# A minibinder interface on a Chlorobiaceae AP endonuclease

The target surface covered by this binder is made mostly of loops, with arginine and lysine side chains scattered among exposed aromatic rings and a few acidic groups. It belongs to a family 1 AP endonuclease from Chlorobiaceae, a type of enzyme that cuts DNA at abasic sites during repair. The 75-residue binder meets it mainly with helices 3 and 4 and the loop between them.

Target sequence: MIVASWNVNGIRAREGALESWVRQSSPDVLILQEVKASVEEIPLSIMSLDGYRSFWNDSSIRKGYSGTGILMKETPALEGATFEIPPFDIENRTVVLHTGELSIIGTYVPRGDSAQHYVLKLGYLEAMHEYVRELLACGRQILVTGDMNVAHRQVDLHRSENRPGATGIRPEERSAIDRLIALGLSDVMRELNPERDDLFTWWPYWRMARERNIGWRIDCFYLSGYRKDRILRAAVDMPEKSSDHAPIILEFVPESGLHEDTRSFSR

Starting binder: MKKVKFKNREEFIEYFFENVKFVEDKEKVKKILEKADDEDLKELADYVVEQVEYGGISEEDSYYLGEVAEYYLSR

Predicted complex (target, then binder):
């Protein structure tokens, strides 16, 4: 299964790049953040992508605010998939896909660029934690993916971006990621690249930061029941430069409908 | 949507504050924009114009653009 996530920073501004990227990459599931459009404003070329159906958590009331979506390939493996918006999300930041025993949670975490917005960010992360905990308690495999707006560890941002008091690097935000991982999720990209200090997903537009690779790793895959032998590919699509975020890609084998319990030997 | 062109730096600064409404220290940011490198200001202008054209600038984005001025354009 190929799952991708991309903060497009305005879907209308990225119409051509997004259409081309989907045709070339052919993901089974693509999670989109910062759609910044109502469903009626989403380009027809995206809405009519051949072999895909879509689900949108758009804001028709707060123009230009957030917006998330799913593009799902119509395959036999995804037959009977369902979509939802969790009750805790009131800002169009979360989309969920349920397929077999797998739940994919697409997220756009608040930036937190003011004292008030920082409180909202921490509340959102806590609500996400409880939602994930409840799904795990139902025996599902969980994949959380999207723009977390948090550099979990110092290695997840370029050293020149380490500004005292900046949002995305504060103890409370990093602790929220620690708690998510403590539920039994693994940061897939970091598990595969434990020592890399040049692995980023977002760059400021200014001063050629992307060309200089002065960035942050804030787009992530968190997978429950992580097994390295089930990961076929995990990558940042660095060549896709139309957004300030790069697409991230995970190709993996989900847990089968036959639940094999190998934890007693692998722990 | 119409592309916005600016006759001078002062016209852009006025446009910036008309659309970027949630800035903690407006006078500090204004002074930074008045002194910014022309290339940096052009990059900011292109970004703000695009955001306005494709959905507008939210309270969250406004705080971010204030941070951009203070930490990226003031150096």

All structures and all shifts in binding described here come from computation, and none has been checked by experiment. Each round makes substitutions in the best design so far and is compared with that design.

## The beginning of helix 4

In round 1, the binder substitutions E59S+E60W are predicted to weaken binding greatly. Binder E59 originally hydrogen bonds to target H117, while binder E60 forms a salt bridge with target R93 and a hydrogen bond to the backbone of target R111. The serine only grazes target R62. The tryptophan lies against target R62, Y65 and H117 and hydrogen bonds to E91, and binder D61 loses its salt bridge to target K36. The new contacts apparently cannot replace the polar ones, though the effects of the two substitutions are not separated.

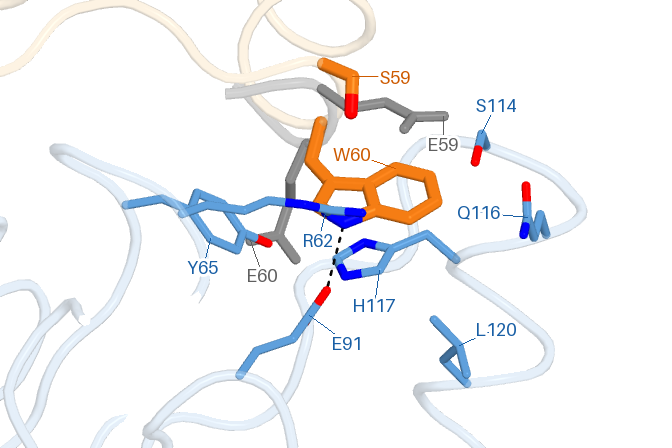
Binder E59S+E60W with target residues including R62, Y65, E91 and H117, showing old side chains in gray, new ones in orange and target residues in blue. These views use one predicted model apiece and draw its polar contacts as dashes; the text counts only contacts that most of the models share.

Round 2 makes E60I alone, which comes out far behind in the prediction. Isoleucine rests against target Y65 and H117, but it can neither pair with R93 nor accept a hydrogen bond from the R111 backbone. The bridge from binder D61 to target K36 disappears again. This site seems to need the chemistry of a carboxylate more than nonpolar contact.

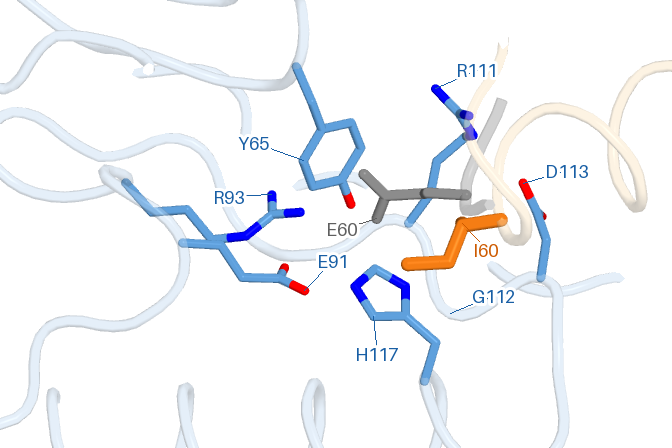
Binder E60I with target Y65, R93, R111 and H117.

## The middle and end of helix 4

Y64Q+R75W, in round 3, is expected to hurt. Binder Y64 sits against target R111 and W202, and glutamine keeps only the R111 contact. At the binder's C terminus, tryptophan preserves the backbone hydrogen bond to target R207 and removes a positive charge close to that arginine. Relieving this repulsion ought to be useful, so the cost may lie in the polar glutamine or the bulky tryptophan.

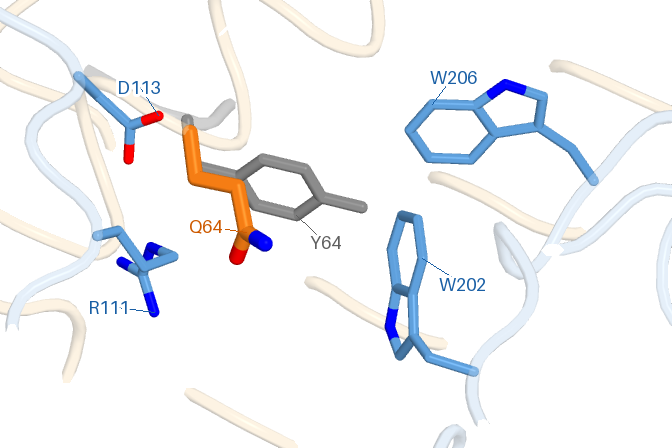
Binder Y64Q with target R111, D113, W202 and W206.

With L73P in round 4, the modelled interface deteriorates sharply. Binder L73 hardly reaches target R207, whereas P73 makes a backbone hydrogen bond to it. Binder R75 also settles against R207 and comes near the like charge of target R212. Proline lacks the amide hydrogen that a helix relies on, so distortion at the end of helix 4 is a plausible cause.

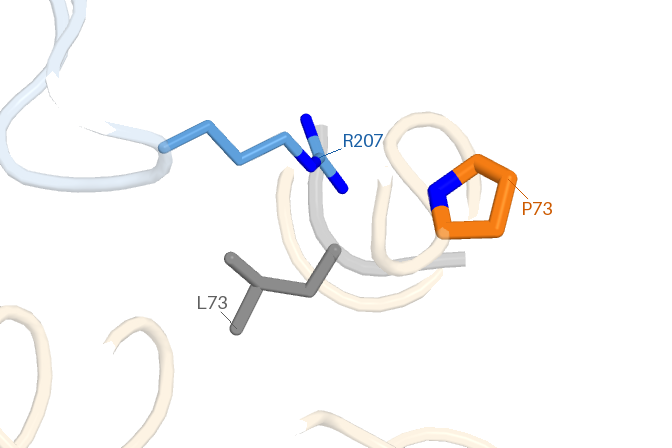
Binder L73P beside target R207, with the old binder superimposed on the new pose.

## The binder's loops

Round 5 introduces S58A, and predicted binding is essentially unchanged. Both side chains lean on target Y65, suggesting that the hydroxyl is dispensable. Binder E60 gains contacts with target H117 and the G112 backbone, while binder D61 loses its bridge to target K36, and these changes may offset each other. The substitution is not kept.

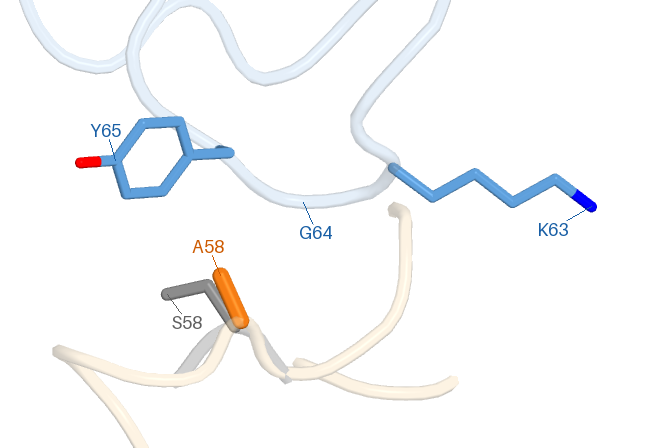
Binder S58A with target K63, G64 and Y65.

F22K, in round 6, is computed to be neutral. Neither the aromatic ring nor the charged lysine makes lasting contact with the target from this loop, which probably explains the indifference. The starting binder remains the best design so far.

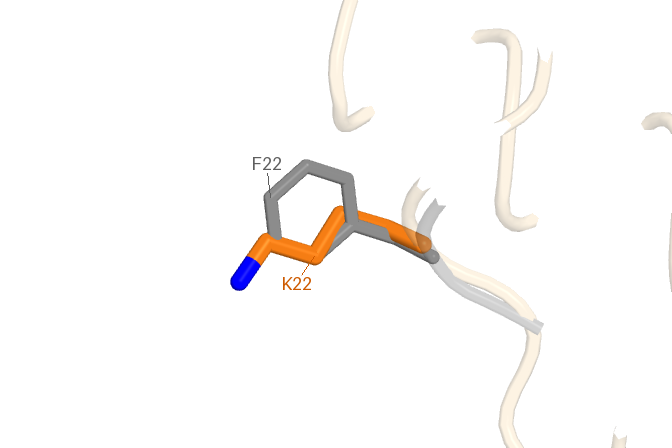
Binder F22K, with no target residue near enough to be drawn.

In round 7, G55E+E59D is computed to be unfavorable. Binder G55, in the loop after helix 3, shares a backbone-to-backbone hydrogen bond with target G64. Glutamate trades this for contact with target R12, K63 and G64, forming a salt bridge to R12 but approaching the negative charge of E41. The shorter binder D59 still touches target H117 but exchanges its hydrogen bond there for a salt bridge to target R62. Binder Q51 also loses its hydrogen bond to target N9. Repulsion and disturbed polar contacts may together outweigh the new bridges.

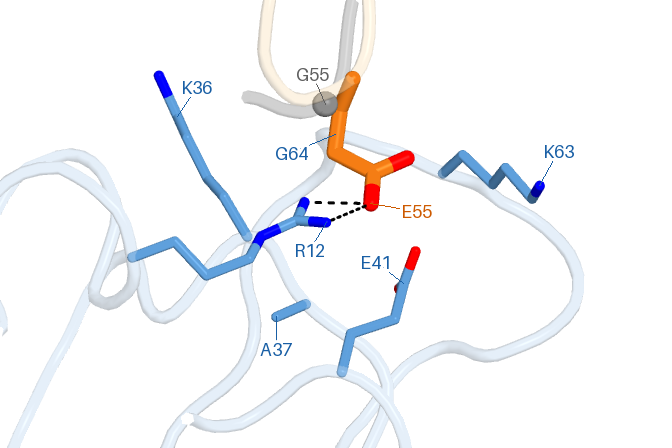
Binder G55E with target R12, E41, K63 and G64.

## Along the faces of helices 3 and 4

Y64M comes out level in the prediction for round 8. Like the earlier glutamine, methionine keeps contact with target R111 and gives up W202. Losing W202 is therefore unlikely to explain round 3 by itself, and a flexible nonpolar side chain appears adequate here. Tyrosine is retained.

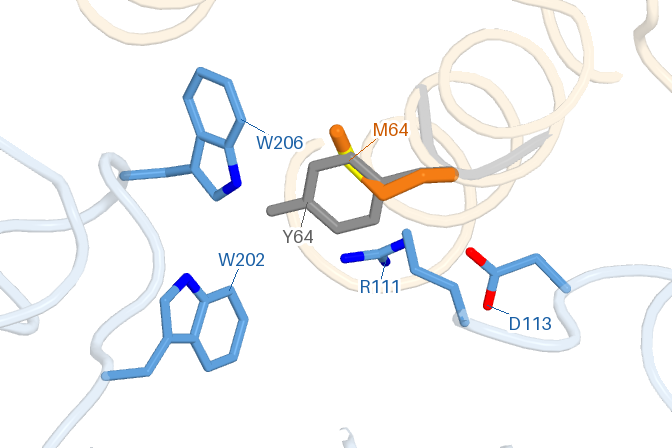
Binder Y64M with target R111, D113, W202 and W206.

Round 9 combines Q51N+L73N and is predicted to weaken binding substantially. From helix 3, binder Q51 hydrogen bonds to target N9 and K36. Asparagine, one methylene shorter, reaches only K36, although binder Y47 picks up a bond to N9. Binder N73 has no stable target contact, and binder Y63 loses touch with target H117. Shorter reach at 51 and the poor helix propensity of asparagine at either position could both contribute.

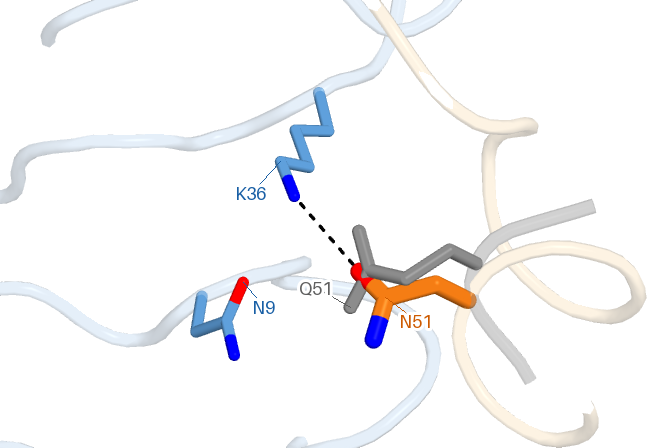
Binder Q51N with target N9 and K36.

The modelled interface deteriorates markedly in round 10, with E60L+L65V. Binder L60 lies against target Y65 and H117, abandoning the polar links to R93 and R111. Binder position 65 makes no persistent target contact as either leucine or valine. A new salt bridge between binder E67 and target R111 does not appear to compensate.

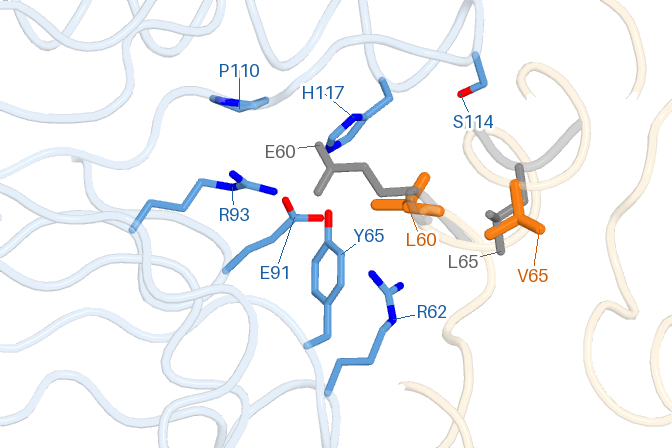
Binder E60L+L65V with target residues including Y65, R93 and H117.

Round 11 isolates E60L, which is also expected to hurt badly, so L65V is not needed to explain the previous result. Leucine again meets target Y65 and H117, and binder E59 no longer rests against H117. The bridge from binder D61 to target K36 survives here, which points to the loss of E60's own interactions as the likely cost shared by tryptophan, isoleucine and leucine.

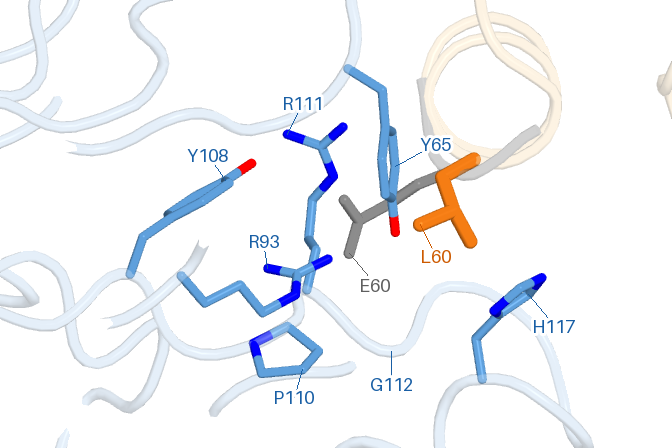
Binder E60L with target Y65, R93, Y108, R111 and H117.

## Around target K36 and W206

In round 12, G55S is predicted to strengthen binding. The glycine's backbone hydrogen bond to target G64 gives way to contact between serine and target K36, so that bond is evidently not essential. A small, uncharged side chain may fill space beside K36 without the repulsion that glutamate meets at target E41. The G55S variant becomes the best design so far.

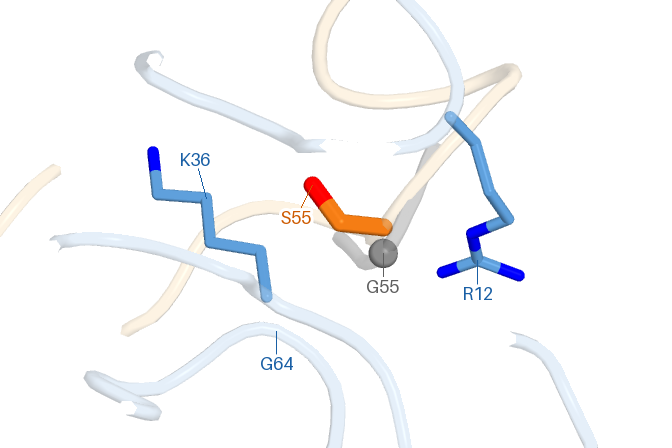
Binder G55S with target R12, K36 and G64.

Round 13 adds E43D+L73F, and the pair comes out ahead of the G55S design in the prediction. On helix 3, binder D43 does what E43 does in that design, touching target W206 and hydrogen bonding to the R207 backbone. Binder F73 reaches target W206, where leucine only brushes R207, and binder L65 now contacts W206 as well. Fuller nonpolar enclosure of this tryptophan is a reasonable explanation, but neither substitution is tested alone. Both are carried forward.

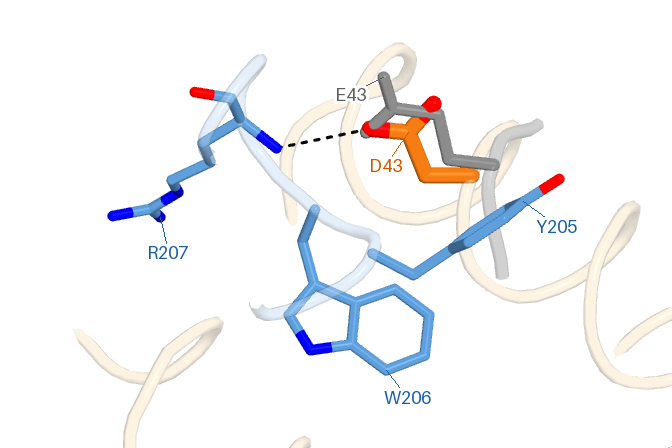
Binder E43D with target Y205, W206 and R207.

A69V, in round 14, leaves predicted binding about where it is. This helix 4 position does not consistently touch the target as alanine or as the larger valine, so the added bulk seems to offer the interface nothing. Alanine stays.

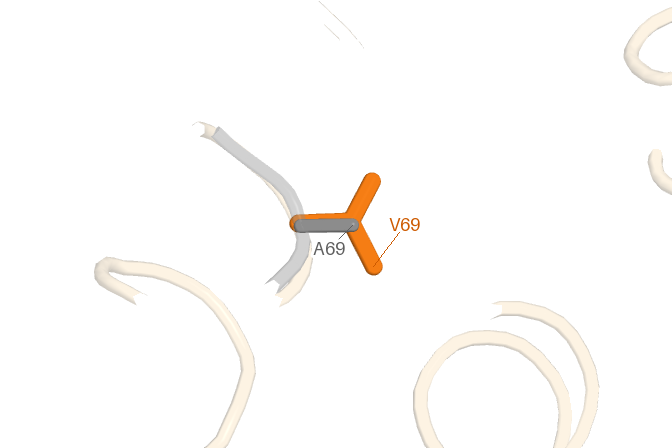
Binder A69V, with no target residue within drawing range.

## The whole interface

The best design overall carries E43D+G55S+L73F. It comes out far ahead of the starting binder in the prediction, and its interface is modelled with confidence.

Final binder: MKKVKFKNREEFIEYFFENVKFVEDKEKVKKILEKADDEDLKDLADYVVEQVEYSGISEEDSYYLGEVAEYYFSR

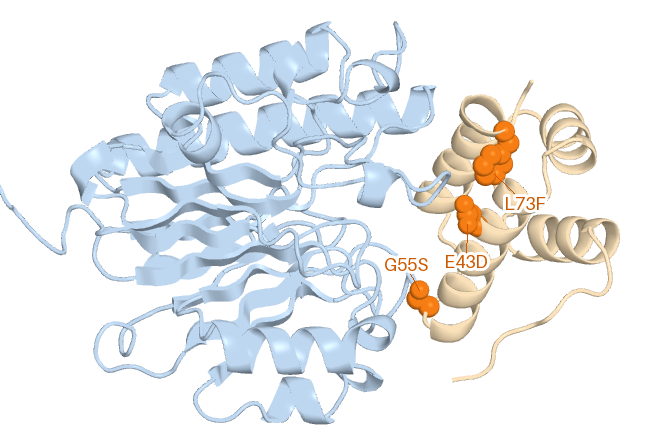
The whole final complex, with the target in pale blue, the binder in pale orange and side chains that differ from the start as orange spheres.

The predictions most clearly favor glutamate at binder position 60. In the final model it pairs with target R93 and hydrogen bonds to Y108 and the R111 backbone, and every nonpolar replacement tried is strongly disfavored. They also support keeping binder Q51, which reaches target N9 and K36, and binder E59, which bonds to target H117, although that evidence comes from paired substitutions.

Around target W206, the favored design supplies nonpolar and aromatic side chains: binder L44, Y47, Y64, L65, V68, Y72 and F73, with D43 alongside. Beside target K36, a small neutral serine is preferred at binder position 55. Alanine at 58 and methionine at 64 are tolerated, as are the substitutions tried away from the target at 22 and 69.

Besides nonpolar residues at 60, the predictions argue against proline at 73 and against the combinations Q51N+L73N, G55E+E59D and Y64Q+R75W. They favor a binder that preserves its polar links to target R93 and R111, fits a small side chain beside K36 and surrounds W206 from intact helices.